# Side-chain replacements in a minibinder against a DUF3806 domain

The target is a DUF3806 domain-containing protein from Verrucomicrobiaceae.

Target sequence: MSQITTRPPNAEEQSILDGATAWVNELLEKEFKTKIRLTGTREDIPNLHTMLSEGPYTADPNAELTTFGIVFGHVLAREIPMRWVFYRDEQGSDLALQYQDLELFSFPCDMIFKRVEEGEDINEINLDLMLENLREALAEEAEKMRRSR

Starting minibinder sequence: PKEKEKVREKYIVKIIDDPDEEEVIFQLRNRENPEEIVFELTIPYENADDLAEIILEELEEFAESEGDEYLAKYANSIVILAAKAWKELEEEN

The predicted pose of the binder on its target:
Amino acid sequence: MSQITTRPPNAEEQSILDGATAWVNELLEKEFKTKIRLTGTREDIPNLHTMLSEGPYTADPNAELTTFGIVFGHVLAREIPMRWVFYRDEQGSDLALQYQDLELFSFPCDMIFKRVEEGEDINEINLDLMLENLREALAEEAEKMRRSR
Amino acid sequence: PKEKEKVREKYIVKIIDDPDEEEVIFQLRNRENPEEIVFELTIPYENADDLAEIILEELEEFAESEGDEYLAKYANSIVILAAKAWKELEEEN
Repeated sequence: MSQITTRPPNAEEQSILDGATAWVNELLEKEFKTKIRLTGTREDIPNLHTMLSEGPYTADPNAELTTFGIVFGHVLAREIPMRWVFYRDEQGSDLALQYQDLELFSFPCDMIFKRVEEGEDINEINLDLMLENLREALAEEAEKMRRSR
Repeated sequence: PKEKEKVREKYIVKIIDDPDEEEVIFQLRNRENPEEIVFELTIPYENADDLAEIILEELEEFAESEGDEYLAKYANSIVILAAKAWKELEEEN
């Protein structure tokens, strides 16, 4: 019997979430010498696509993909009614996005990494399509939950 | 819609270093017809520290004047590619 608990991110967890954005902005500022910055909105997606395709930037590509996953998570939270929570169940814990106040969760930290780990070409990852598919799936599941009570 | 979602699917971003003229040349070319230069900008070395900002400003003005919504949407991504290309040229020298 699975038990799920959630709570708001604590200060250290929030620092990890904010630090992902700061890390990407540092690349844009110091490595590429641009004034382009992440906005946390869907406008970031073309830039994220380009940066993913032009990587890796460090010797640890898995941590790097996790960082880009968090930045995509900020876009998801802005575009879909989800909020960051610290999620825990019997198998483990992670930062997640919770849809409204339902038991519907997404795990952006792993979304890009897992696709690459499963052999998907990073150049073919389509964050716009992932966002739209997620929006539709969550809305459908939420409606299903309302109707079944 | 079924429009291309990535800059590299529609364009080739090229940076040409011209040390004899002390200039950097930015070119945006049509990927399906690479001899076609869609937009070109020459940047003197004295302004090269601001290369990314200059390209962005000029590219956004060009996109607006042409009514090219795709180019306006992807201008930032194009500039990131240009900045990376320039950085790679500097590292090779």

All structures and effects on binding described here are computed predictions, not measurements.

1. Replacing alanine 52 with lysine, in the binder's first helix, gives a large predicted loss relative to the parent, the best design so far and here the starting one. Ala52 rests against Thr34 in a target loop, whereas the lysine variant has no reliable docked arrangement. A long, positive side chain probably fits poorly beside this loop, which already carries Lys33 and Lys35. Alanine stays.

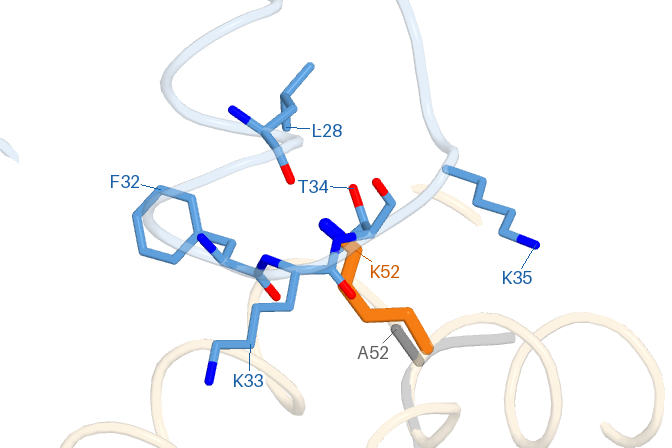
Alanine 52 to lysine, laid onto the parent's pose near target Leu28, Phe32, Lys33, Thr34 and Lys35, with the old side chain gray, the new one orange and target residues blue. Each close-up shows one of several predicted models, with close polar atoms joined by dashes; some don't hold up in repeat predictions, and the text doesn't count them.

2. Changing leucine 56 to tyrosine, also in the first helix, weakens the modelled interaction. Leu56 only grazes target Ile36, and the tyrosine makes no consistent contact with the target. The larger, more polar side chain may be less suited to this aliphatic neighbour, although so marginal a contact explains little. The parent is kept.

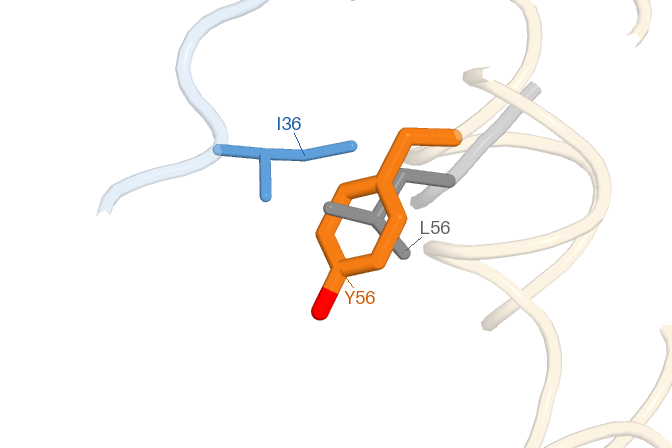
Leucine 56 to tyrosine, with target Ile36.

3. With leucine 81 changed to alanine in the second helix, the binder is predicted to bind more tightly. Leu81 lies against Thr50 and Glu54 on a target helix, while alanine just brushes Thr50. Elsewhere, binder Lys6 gives up its packing on target His49 and its hydrogen bonds to the backbone of Asn123 and Ile125, and instead packs and forms a salt bridge with Glu54. Binder Leu56 also settles against target Ile36. Removing a hydrophobic side chain from beside the Glu54 carboxylate plausibly makes room for a charged partner. This variant becomes the parent.

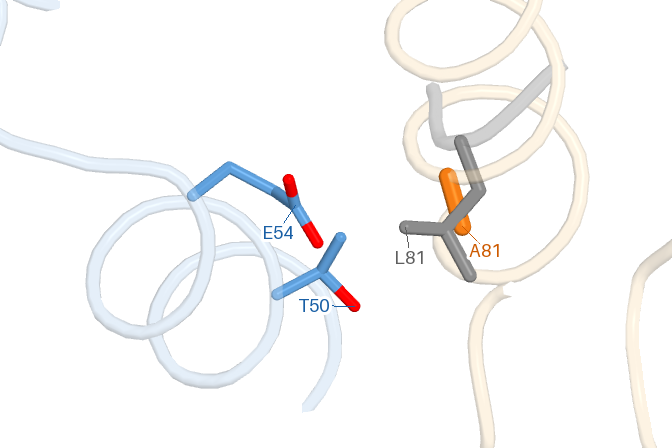
Leucine 81 to alanine, with target Thr50 and Glu54.

4. The replacement of glutamate 53 by aspartate, in the first helix, brings a predicted gain. Both acids pack against target Lys35 and form a salt bridge with it, but aspartate adds a hydrogen bond to that residue's backbone. Being one methylene shorter, it may hold the same charge in a better position against the loop. Asp53 is carried forward.

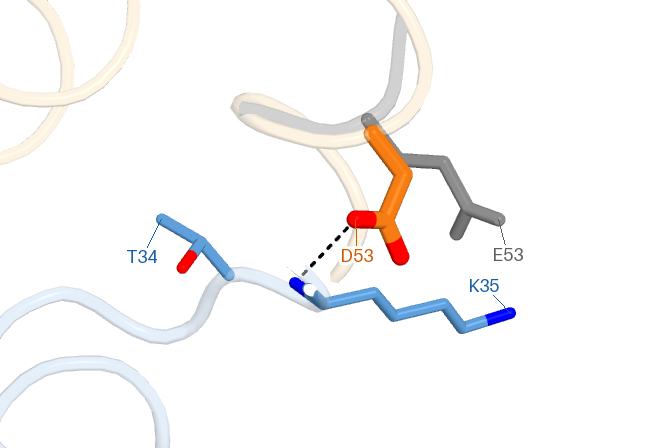
Glutamate 53 to aspartate, with target Thr34 and Lys35.

5. Changing alanine 83 to glutamine, in the second helix, is predicted to be very harmful. Ala83 sits against the ring of target Phe32, and with glutamine the binder can no longer be placed with confidence. A likely reason is that the amide would lose contact with water on this nonpolar surface without finding hydrogen-bond partners in return. The replacement is dropped.

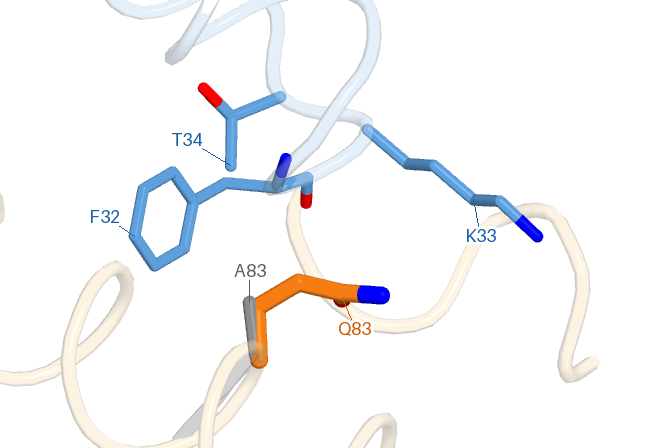
Alanine 83 to glutamine, with target Phe32, Lys33 and Thr34.

6. When serine 77 becomes lysine, the modelled interaction gets much weaker. Ser77, in the second helix, packs against target Pro46 and hydrogen-bonds through its own backbone to Asn47. The lysine variant yields no dependable model of the complex. A backbone hydrogen bond requires close approach, which probably leaves too little room for a long side chain. Serine is retained.

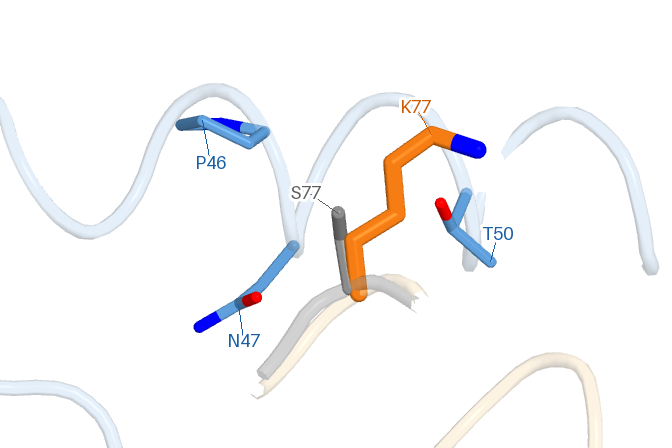
Serine 77 to lysine, laid onto the parent's pose, with target Pro46, Asn47 and Thr50.

7. Changing proline 1 to methionine leaves predicted binding about the same. Neither residue, in the loop at the binder's amino terminus, makes lasting contact with the target, so their different shapes have little to act on. The parent keeps proline.

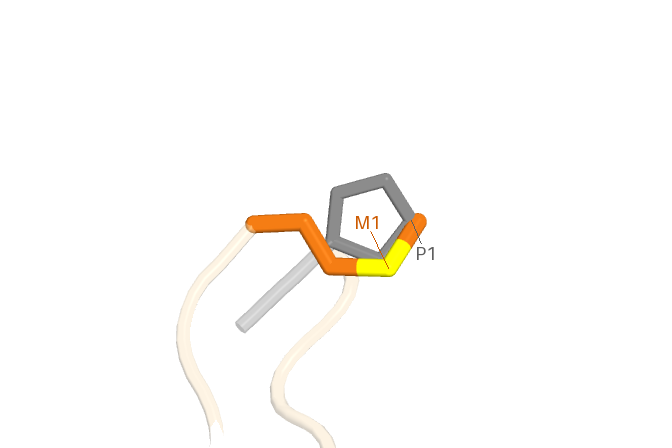
Proline 1 to methionine, with no target residue near enough to draw.

8. The variant with valine 79 changed to isoleucine, in the second helix, is predicted to bind more weakly. Both side chains pack against target Ile36, so the contacts do not account for the difference. The extra carbon reaches no new partner and may crowd a site that valine already fills. Val79 remains.

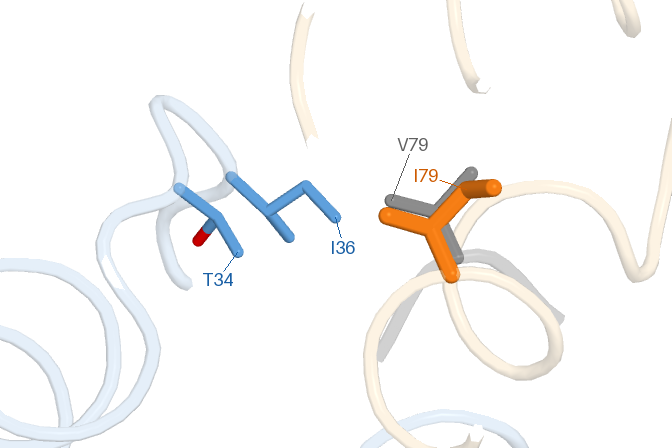
Valine 79 to isoleucine, with target Thr34 and Ile36.

9. Replacing alanine 83 with isoleucine causes a large predicted loss. Where alanine lies against target Phe32, isoleucine leaves the binder's placement uncertain. Unlike the glutamine tried here, it is nonpolar, so hydrophobicity alone is not enough. Isoleucine branches at the beta carbon, and this bulk next to the helix backbone may obstruct the approach of the ring. The parent is unchanged.

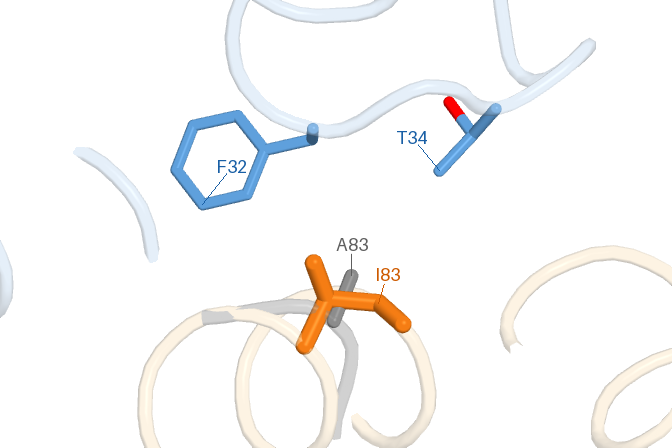
Alanine 83 to isoleucine, with target Phe32 and Thr34.

10. Changing alanine 83 to methionine strengthens the modelled interaction. Methionine keeps the contact with target Phe32 and extends to Thr34. Binder Asp53 loses its hydrogen bond to the backbone of target Lys35, yet the balance is favorable. Methionine is unbranched like glutamine and nonpolar like isoleucine, which suggests that a larger residue here needs both properties to lie along the ring. This variant is the new parent.

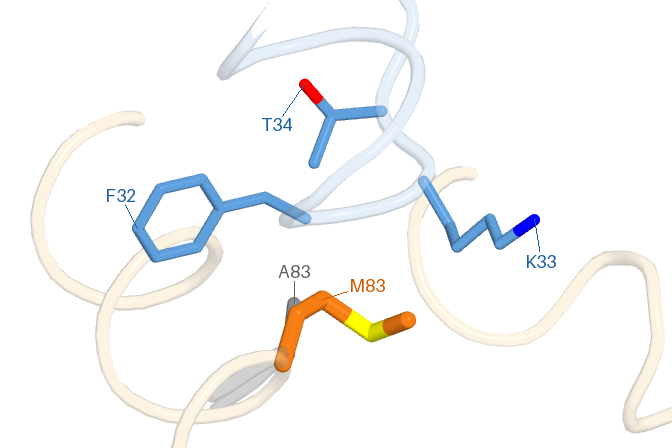
Alanine 83 to methionine, with target Phe32, Lys33 and Thr34.

11. The replacement of alanine 75 by valine, in the second helix, is predicted to be harmless. Neither residue touches the target consistently. Binder Arg8 gains packing and a hydrogen bond with target Thr50, but these bring no clear predicted benefit, so an added contact need not mean a better design. Valine is not adopted.

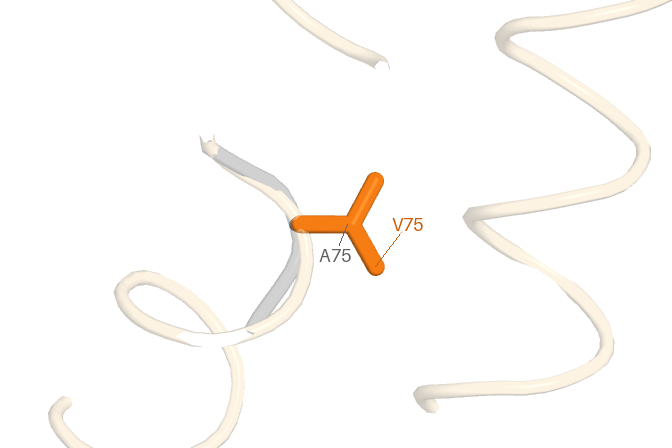
Alanine 75 to valine, with no target residue near enough to draw.

12. With isoleucine 80 changed to threonine, the binder is predicted to bind far more weakly. Ile80 projects from the second helix into a site formed by target Leu28, Phe32, Ile36, Asn47 and Thr50. The threonine variant has no trustworthy bound arrangement. Threonine keeps the beta branch but is smaller and carries a hydroxyl, so it probably underfills the site and puts a polar group among hydrophobic neighbours. Isoleucine stays.

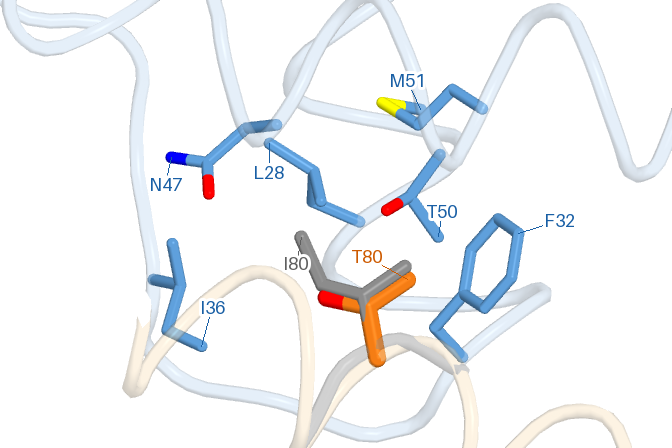
Isoleucine 80 to threonine, laid onto the parent's pose, with target Leu28, Phe32, Ile36, Asn47, Thr50 and Met51.

13. Changing alanine 81 to valine produces a large predicted loss. Alanine only skims target Thr50, whereas valine packs against both Thr50 and Glu54, as the original leucine does. Both larger residues fare worse than alanine, which suggests that nonpolar bulk is unwelcome against this polar patch. Valine's lower helix propensity may add to the cost. Ala81 is kept.

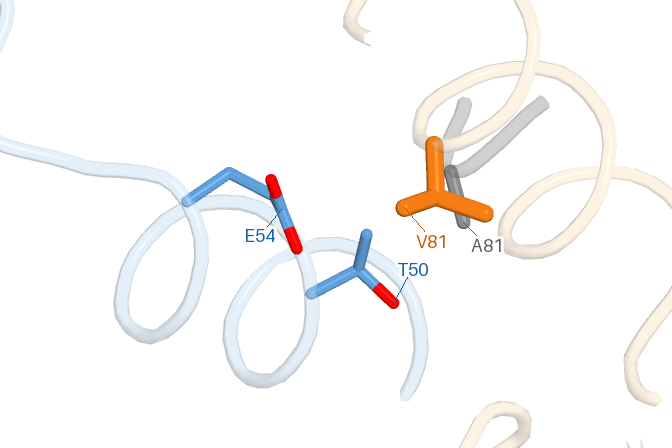
Alanine 81 to valine, with target Thr50 and Glu54.

14. Replacing isoleucine 80 with methionine makes the modelled interaction much weaker. Methionine still meets target Leu28, Phe32, Asn47 and Thr50 and newly reaches Met51, but it loses Ile36. Binder Val79 loses its contact with Ile36 as well. Taken with the threonine result, this suggests that the site needs isoleucine's compact, branched shape as well as its hydrophobicity. The parent stands.

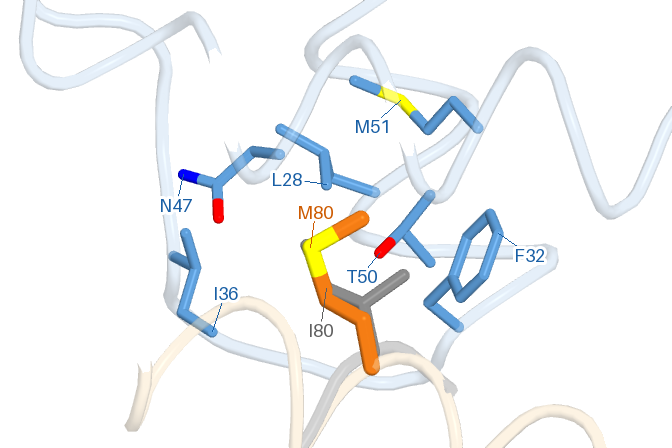
Isoleucine 80 to methionine, with target Leu28, Phe32, Ile36, Asn47, Thr50 and Met51.

15. Proline 1 to methionine, now tried in the parent carrying Met83, again makes no appreciable difference to predicted binding. The terminal residue has no stable contact with the target in either form, and proline is retained.

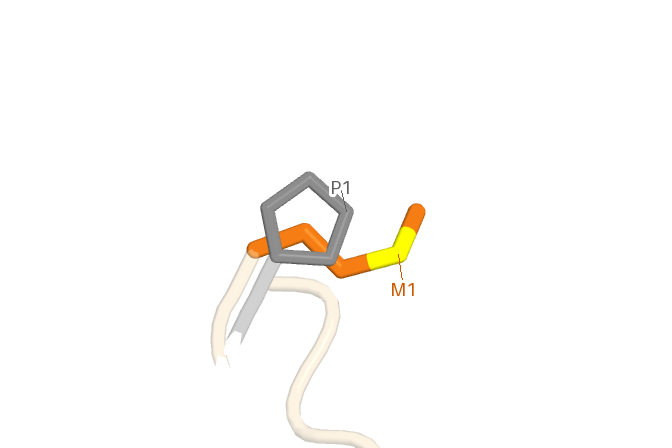
Proline 1 to methionine, with no target residue near enough to draw.

16. Changing serine 77 to valine is predicted to be strongly harmful. Serine packs on target Pro46 and makes its backbone hydrogen bond to Asn47, while the valine variant cannot be docked convincingly. Since a long, charged residue and a short, branched one both disrupt the modelled complex, limited space is the simplest interpretation, though serine's hydroxyl may also matter. Ser77 stays.

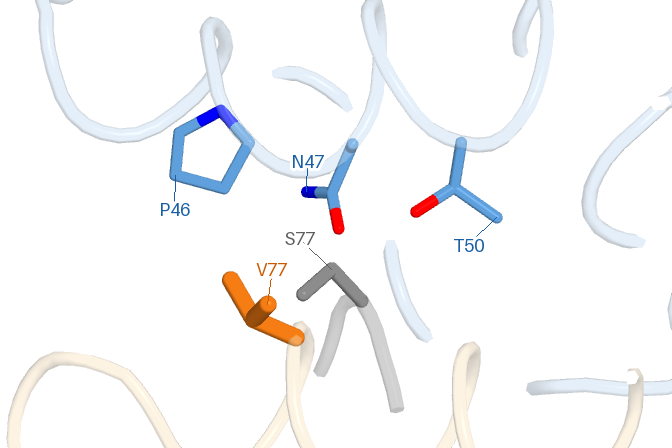
Serine 77 to valine, with target Pro46, Asn47 and Thr50.

17. The replacement of aspartate 53 by glutamine gives a large predicted loss. Aspartate packs against target Lys35 and pairs with its charge, whereas glutamine forms no salt bridge and hardly reaches it. Glutamate, of similar length to glutamine, does form the bridge, so negative charge appears to be the main requirement and shorter length a refinement. Aspartate is kept.

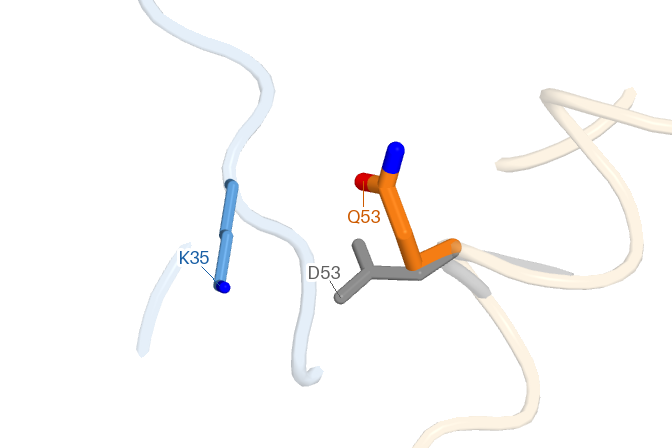
Aspartate 53 to glutamine, with target Lys35.

The best design overall is variant 10, which combines leucine 81 to alanine, glutamate 53 to aspartate and alanine 83 to methionine. It is predicted to bind much more tightly than the starting design, and its interface is modelled with confidence.

Final minibinder sequence: PKEKEKVREKYIVKIIDDPDEEEVIFQLRNRENPEEIVFELTIPYENADDLADIILEELEEFAESEGDEYLAKYANSIVIAAMKAWKELEEEN

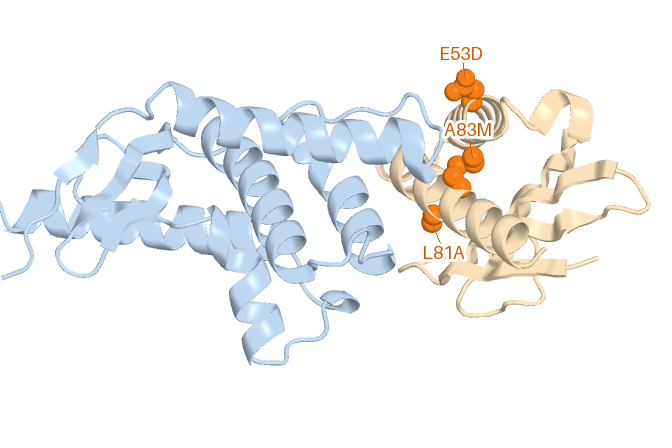
The whole final complex, with the target pale blue, the binder pale orange and the side chains that differ from the start as orange spheres.

Against this target, the predictions favor a closely fitted hydrophobic centre on the binder's second helix. Isoleucine at position 80 fills the site lined by target Leu28, Phe32, Ile36, Asn47 and Thr50, and neither threonine nor methionine substitutes for it. Position 83 does best with the flexible, nonpolar methionine against target Phe32 and Thr34; it tolerates alanine but not glutamine or isoleucine. Beside target Ile36, valine is preferred to isoleucine at binder position 79, and leucine to tyrosine at 56.

Around this centre, the predictions favor small residues where the chains approach closely: binder Ala52 against target Thr34, Ser77 against Pro46 and Asn47, and Ala81 beside Thr50. Added bulk is best avoided at these positions, even when it makes more contacts. Binder positions 1 and 75 are indifferent to the replacements tried.

At the edges, the predictions favor complementary charge, most clearly an acid at binder position 53, preferably aspartate, facing target Lys35. In the final model, binder Lys6 and Arg8 also pair with target Glu54, and Lys84 and Lys87 with Glu31, while binder Glu88 lies near the like charge of Glu54. None of those positions is varied, so their individual contributions remain untested.